Changing a Minibinder Against a CoA-Binding Protein, One Residue at a Time

The target is a CoA-binding protein from the Terrabacteria group, and the sequence used may be one domain of it.

Target sequence: MTRTLSRDFTALFAPRSVAVIGASNDHRKYGNWLSAQALRMTGERQVHLVNKRGESVLGQVPLRSLSDLNEAIDLAVITVPVNAFEDAVDDALAAGAGAIVGVTAGFAELGPDGKAIQDRLVRKIRDAGAMLLGPNCLGISDSTTQLTLASNPLPAGRVS

Starting binder sequence: MITAAEAYDLALDAARRRADRGESDPLTATQGGDSVTVALSGRRADHTFVDMDLLEEFIERLQ

Backbone model:
Amino acid sequence: MTRTLSRDFTALFAPRSVAVIGASNDHRKYGNWLSAQALRMTGERQVHLVNKRGESVLGQVPLRSLSDLNEAIDLAVITVPVNAFEDAVDDALAAGAGAIVGVTAGFAELGPDGKAIQDRLVRKIRDAGAMLLGPNCLGISDSTTQLTLASNPLPAGRVS
Amino acid sequence: MITAAEAYDLALDAARRRADRGESDPLTATQGGDSVTVALSGRRADHTFVDMDLLEEFIERLQ
């Protein structure tokens, strides 16, 4: 049986819609920085903030879950704690995400148990036909599509 | 699925081919244990792959 290399990277680098799962008002959390970056892209794409507690984030009322949408998403950026990560993956996949970027740390870099969980999640995402970047990464950007969702607490470039 | 080391070697070969073609957006790659991070400098942030089949697909599309 021959494996076919056929996945389209559009959902990852040129998404029409993006969800930030783990959106937060806590300035020390990646969910705050990522939500702020996502809201700057509403001129280019649809943006959804997701916070299962339903707390207002940067003046926006978030979804508690992507199941509250009646439309598909392309890209989910996930920054929830490690113990909530698989639930967030399941939410994104159920919403039709073609791409997931996992900012969350605490998987393979911590040893074999974390590696086993990560490998299972990779398989789950791939079996659903979706793409995974990360976990334990800084995010994603592409300047040619005005996509900037990187875990950087500073605005851009060098700051003194 | 190919190993991270095998995928890293593929990414280095792709980087060399892009440089030889004079591509304006050099590719770089770093291996971090069982992950590989690639970047197309000037355009995209570093992208960390733990799915090595996906990284291979990404590299093939850059040819």

Every structure and every outcome described here is computed, and no binding has been measured in the laboratory.

The first step starts from the sequence above, which serves as the baseline, meaning the best design so far. The valine 50 to proline variant is predicted to bind the target far worse than the baseline. Val50 sits in a binder loop, where it touches the target's Gln118, Gly134 and Pro135. With proline there, the model settles on no reliable placement, so there are no new contacts to compare. Proline is more rigid than valine, and the loop may not tolerate that. The baseline stays as it was.

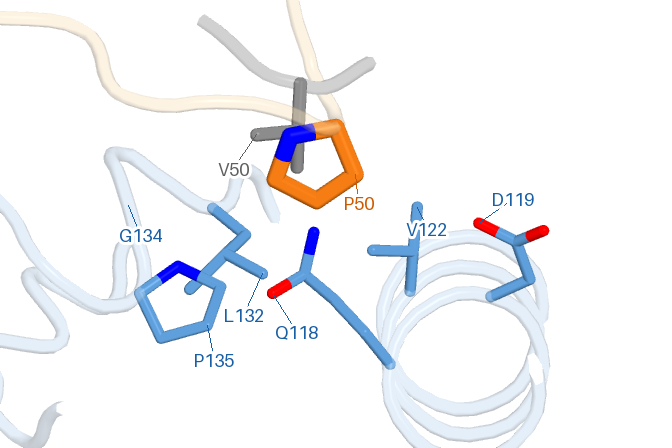
Valine 50 to proline, with the old side chain in gray, the new one in orange and target residues including Gln118, Gly134 and Pro135 in blue. The close-ups each come from a single predicted structure, whose polar contacts are dashed; only those that persist from model to model count as bonds in the text.

The next step is glutamate 57 to lysine, on the binder's second helix. Compared with the baseline, its predicted binding is judged far worse. Glu57 forms a salt bridge with the target's Arg7 and lies against Leu5 and Phe9. The lysine version gives no trustworthy pose. A likely reason is charge: lysine would place a positive group where the baseline answers a positive arginine with a negative one. The substitution is dropped.

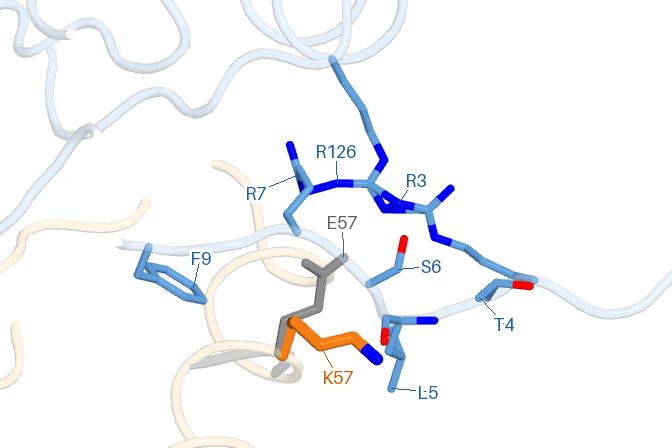
Glutamate 57 to lysine, laid onto the earlier design's pose, with target residues including Leu5, Arg7 and Phe9.

The modeled complex suggests that glutamate 60 to glutamine, versus the baseline, leaves binding to the target about the same. This helix position has no steady contact with the target before or after the substitution. Nearby, the side chain of the binder's Arg61 loses its hydrogen bond to the backbone of the target's Arg7, apparently at little cost. Glutamine removes a charge, but here that charge seems to have no partner on the target. The baseline is kept.

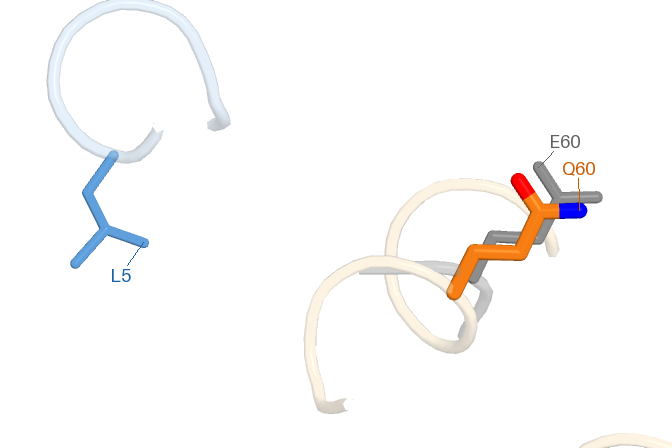
Glutamate 60 to glutamine, with the target's Leu5.

With arginine 43 to tyrosine in place, the binder is predicted to match the baseline, no better and no worse. Arg43 lies in a loop, where its backbone hydrogen-bonds with the target's Ser143 and its side chain rests against Thr144. Tyr43 gives these up and only grazes Ser141 and Asp142. Meanwhile the binder's His47 gains a side-chain hydrogen bond to the backbone of Ser141, which may offset part of the loss. The substitution is not carried forward.

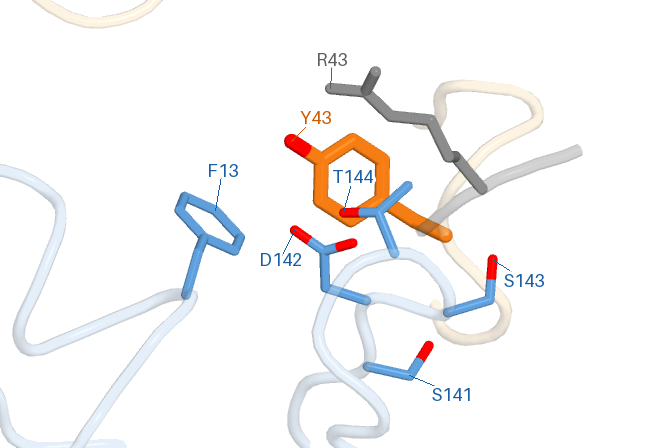
Arginine 43 to tyrosine, with target residues including Ser141, Asp142, Ser143 and Thr144.

When leucine 54 to isoleucine is modeled, the complex with the target is predicted to be destabilized. Leu54, on the second helix, touches the target's Arg7, Phe9 and Met131. Ile54 keeps Met131 but turns to Leu12 and Leu132 instead of the other two, and the whole pose shifts. Contacts from the binder's Asp34 to Lys115 and from His47 to Phe13 disappear, while Asp34 comes near Asp119, a like charge. Isoleucine is as greasy as leucine but branches differently, so shape is the likelier problem. Leucine stays in the baseline.

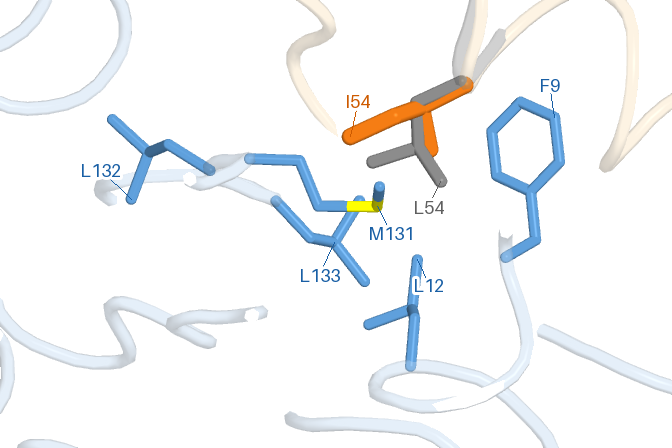
Leucine 54 to isoleucine, with the old binder laid onto the new pose and target residues including Phe9, Leu12, Met131 and Leu132.

What is modeled in this step is phenylalanine 49 to valine, and it appears to impair predicted binding severely. Phe49 sits on the binder's third strand and rests against the target's Leu133. With valine, no dependable pose emerges. Valine is smaller and has no aromatic ring, so it probably fills this greasy spot less well. The baseline is unchanged.

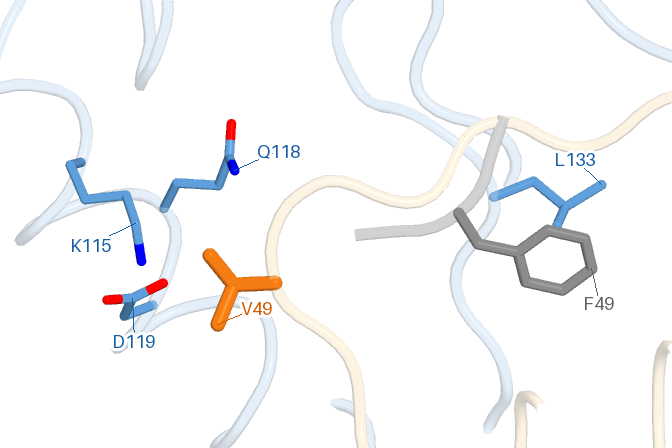
Phenylalanine 49 to valine, laid onto the earlier design's pose, with target residues including Lys115, Gln118 and Leu133.

The aspartate 51 to glycine variant is predicted to bind the target far worse than the baseline. Asp51 is a loop residue that forms salt bridges with the target's Arg7 and Arg126 and also touches Val122. The glycine version yields no pose worth reading. Glycine has no charge and no side chain to offer the two arginines, which is a plausible cause. Aspartate is retained.

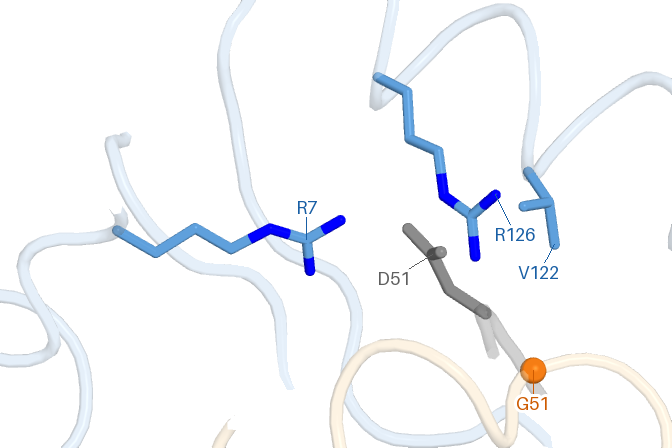
Aspartate 51 to glycine, with the target's Arg7, Val122 and Arg126.

Position 49 is tried again, now with phenylalanine 49 to leucine. Compared with the baseline, its predicted binding is judged far worse. Leucine is larger than valine and still greasy, yet the model again finds no convincing placement against the target. Bulk of this kind does not seem to replace what phenylalanine provides near Leu133, and the missing aromatic ring is one possible explanation. Phe49 remains.

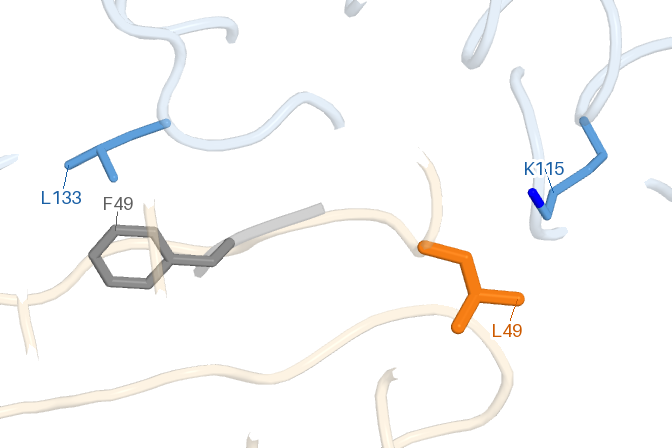
Phenylalanine 49 to leucine, laid onto the earlier design's pose, with the target's Lys115 and Leu133.

The modeled complex suggests that phenylalanine 49 to methionine, versus the baseline, greatly loosens predicted binding to the target. Methionine is long, flexible and hydrophobic, but it too leaves the complex without a settled pose. Valine, leucine and methionine share greasiness and lack a ring, so the three results together hint that this strand position needs an aromatic side chain. The baseline keeps phenylalanine.

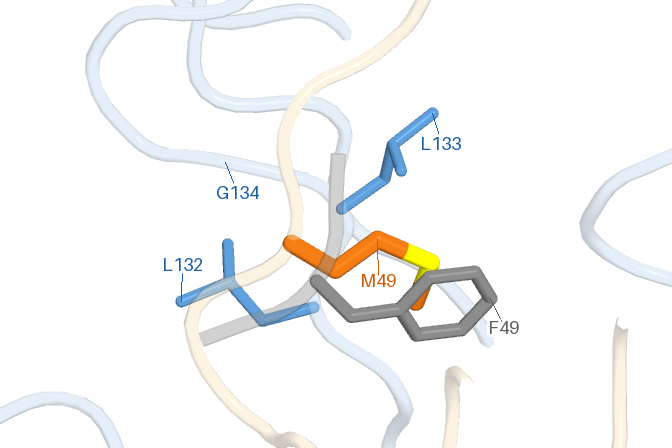
Phenylalanine 49 to methionine, with the target's Leu132, Leu133 and Gly134.

With leucine 54 to proline in place, the binder is predicted to fall far short of the baseline. The baseline leucine reaches the target's Arg7, Phe9 and Met131 from the second helix, whereas the proline variant has no reliably modeled interface. Proline is smaller and more rigid than leucine, so it probably cannot fill the same space. The substitution is discarded.

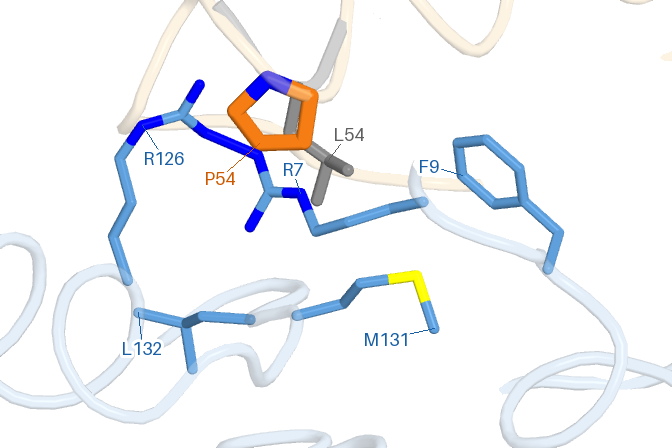
Leucine 54 to proline, laid onto the earlier design's pose, with target residues including Arg7, Phe9 and Met131.

When aspartate 53 to tryptophan is modeled, the predicted stability of the complex is about the same as the baseline's. Asp53, on the second helix, touches the target's Arg126 and forms a salt bridge with it. Trp53 loses the charge pair but still lies against Arg126. The binder's Asp51 also loses its salt bridge with Arg7, while Glu57 now touches that residue. Tryptophan's broad surface may make up for the missing charge. With no predicted gain, aspartate stays.

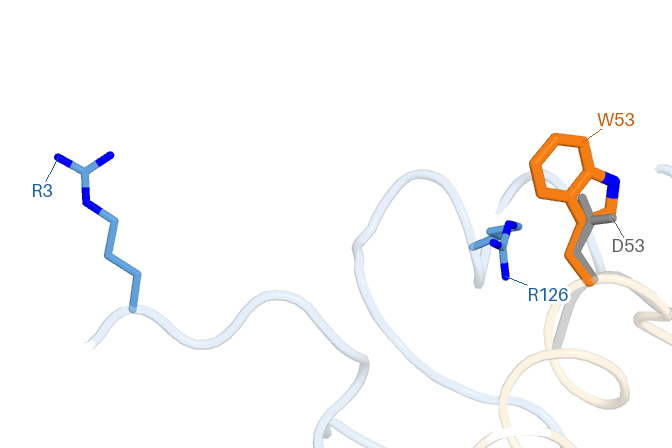
Aspartate 53 to tryptophan, with the target's Arg3 and Arg126.

What is modeled in this step is valine 50 to tryptophan, and it appears to impair predicted binding severely. In the baseline, Val50 fits against the target's Gln118, Gly134 and Pro135. The tryptophan version has no confidently placed interface. Tryptophan is much larger than valine, and the space here may simply be too small. Val50 is kept.

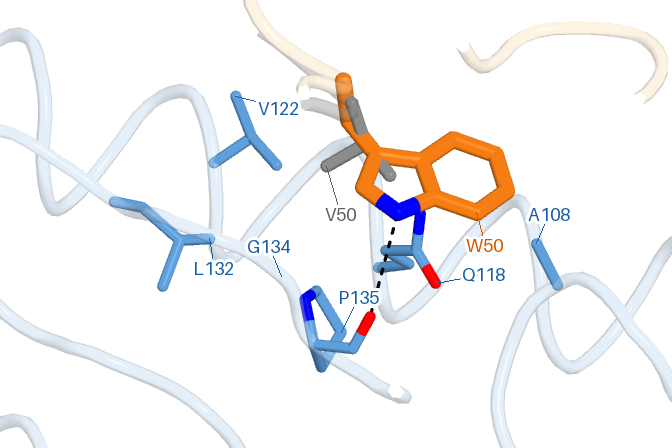
Valine 50 to tryptophan, with target residues including Gln118, Val122, Gly134 and Pro135.

The valine 50 to tyrosine variant is predicted to bind the target worse than the baseline. This time a pose can be read, though it has shifted. Tyr50 hydrogen-bonds to the target's Gln118 and touches Val122, but it leaves Gly134 and Pro135. Elsewhere, Asp53 gains a salt bridge with Arg7, while Asp34 loses Lys115 and His47 loses Phe13. Size is again a likely obstacle, and the new polar contacts do not appear to compensate. The baseline does not change.

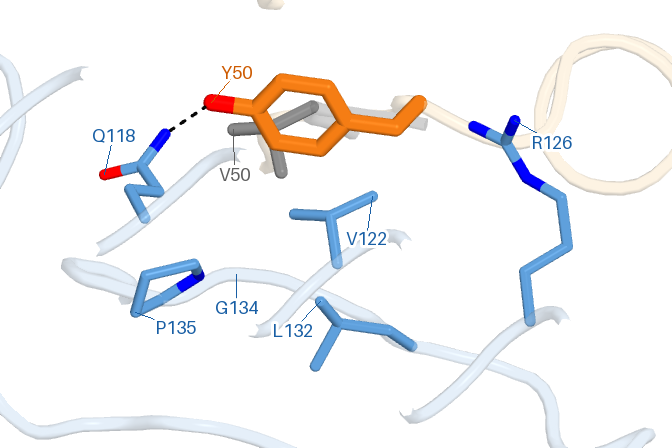
Valine 50 to tyrosine, with target residues including Gln118, Val122, Gly134 and Pro135.

The next step is aspartate 34 to asparagine, in a binder loop. Compared with the baseline, its predicted binding is judged better. Asn34 still touches the target's Lys115, as Asp34 does. The one new contact is a side-chain hydrogen bond from the binder's His47 to the backbone of Ser141. Losing a negative charge beside a lysine would not obviously help, so the contacts leave this gain largely unexplained. Asparagine 34 is carried forward into the new baseline.

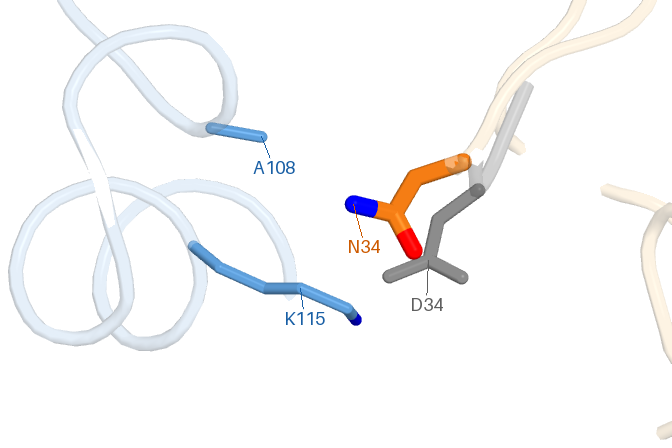
Aspartate 34 to asparagine, with the target's Ala108 and Lys115.

The modeled complex suggests that histidine 47 to alanine, versus the baseline, tightens predicted binding to the target. On the third strand, His47 touches the target's Phe13, Leu133 and Ile140 and hydrogen-bonds to the backbone of Ser141. Ala47 keeps only Phe13 and Leu133. The pose shifts, and the backbones of the binder's Arg44 and Asp46 now hydrogen-bond with Ser141, although Arg44 gives up its salt bridge with Asp142. The smaller side chain may let the neighboring backbone come closer. Alanine 47 joins asparagine 34 in the baseline.

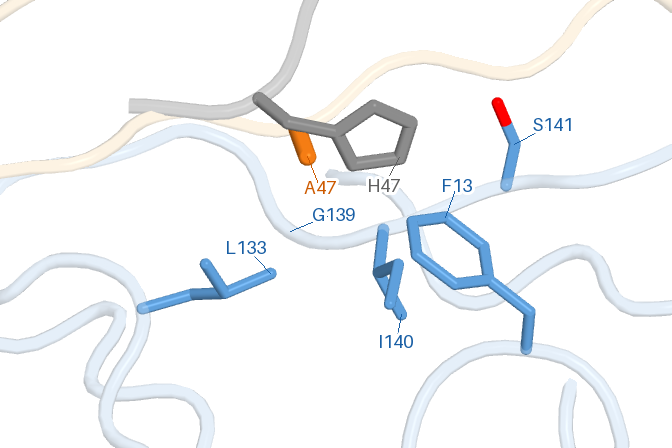
Histidine 47 to alanine, with target residues including Phe13, Leu133, Ile140 and Ser141.

With phenylalanine 58 to tyrosine in place, the binder is predicted to outperform the baseline. This second-helix residue touches the target's Phe9 and Phe13 both before and after. The visible changes lie in the loop: the backbone of the binder's Gly42 hydrogen-bonds to Ser143, Arg43 hydrogen-bonds to Thr144, and Arg44 regains Phe13 but loses its backbone bond to Ser141. Tyrosine keeps the aromatic ring and adds a polar hydroxyl, but the contacts do not show why that helps. Tyrosine 58 enters the baseline.

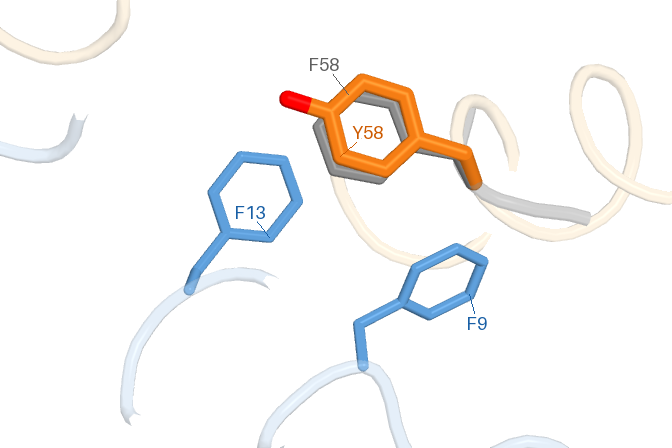
Phenylalanine 58 to tyrosine, with the target's Phe9 and Phe13.

When valine 50 to threonine is modeled, the complex with the target is predicted to be strongly destabilized. Thr50 gains a side-chain hydrogen bond to the backbone of the target's Gly134 but loses contact with Gln118. In the loop, Arg43 and Gly42 also exchange hydrogen bonds with Ser143 and Thr144. Threonine is close to valine in size but more polar, so the loss of greasy character is a plausible cost. Valine remains in the baseline.

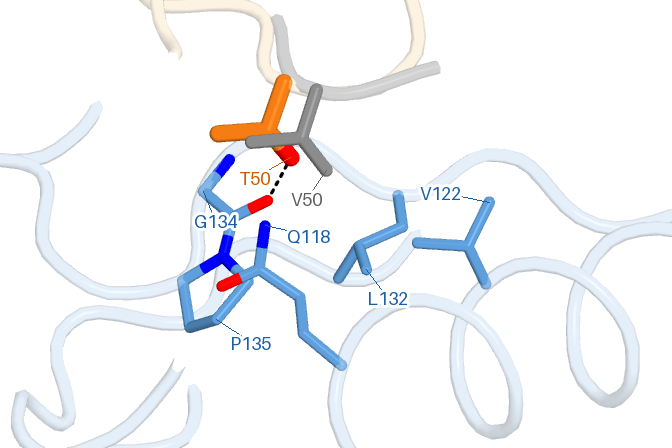
Valine 50 to threonine, with target residues including Gln118, Val122, Gly134 and Pro135.

What is modeled in this step is tyrosine 58 to tryptophan, and it appears to impair predicted binding to the target. Trp58 still touches the target's Phe9 but no longer reaches Phe13, and the binder's Glu57 loses its salt bridge with Arg7. Tryptophan is aromatic but bulkier, and that extra size may disturb the fit. Tyrosine 58 is kept.

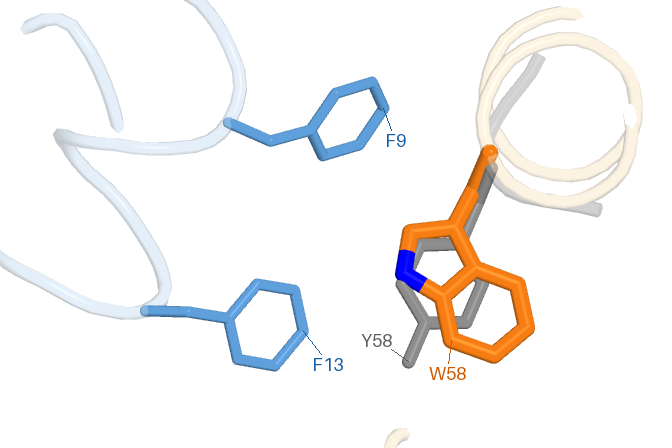
Tyrosine 58 to tryptophan, with the target's Phe9 and Phe13.

The best design overall is therefore the starting binder with asparagine 34, alanine 47 and tyrosine 58. It is predicted to bind far better than the start.

Final binder sequence: MITAAEAYDLALDAARRRADRGESDPLTATQGGNSVTVALSGRRADATFVDMDLLEEYIERLQ

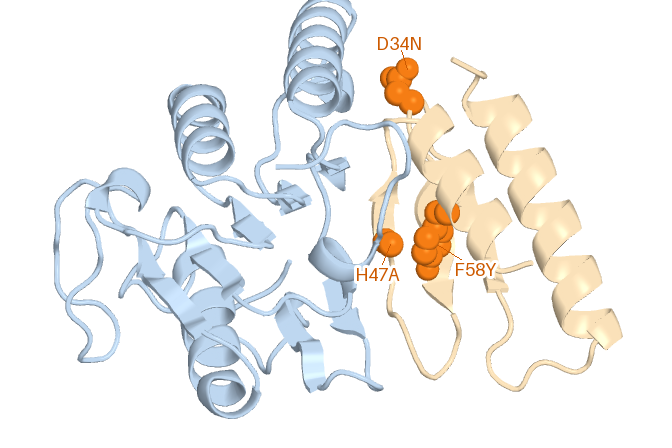
The whole final complex, with the target in pale blue, the binder in pale orange and the side chains that differ from the start as orange spheres.

Taken together, the predictions favor a binder that meets this target with a greasy core framed by acidic side chains. Position 49 wants phenylalanine against Leu133, since every non-aromatic replacement tried fares far worse. Position 50 wants a small, greasy valine near Gln118 and Gly134; rigid, bulky or more polar substitutes all lose. Position 54 wants leucine against Arg7, Phe9 and Met131, and neither isoleucine nor proline serves.

Around that core, the target's arginines favor negative partners. Glutamate 57 faces Arg7, and a lysine there is best avoided. Aspartate 51 pairs with Arg126, and glycine is a poor substitute. Aspartate 53 matters less, as tryptophan does about as well.

Position 58 favors tyrosine over both phenylalanine and tryptophan, beside Phe9 and Phe13. Alanine at 47 is preferred to histidine, perhaps because it leaves room for backbone hydrogen bonds to Ser141. Asparagine at 34 is preferred to aspartate near Lys115, for reasons the contacts do not settle. The loop from 42 to 45 meets Ser141 to Thr144 largely through its backbone, and arginine 43 could become tyrosine in the starting design without a predicted loss. Position 60 touches nothing steadily, so it offers little to gain or lose.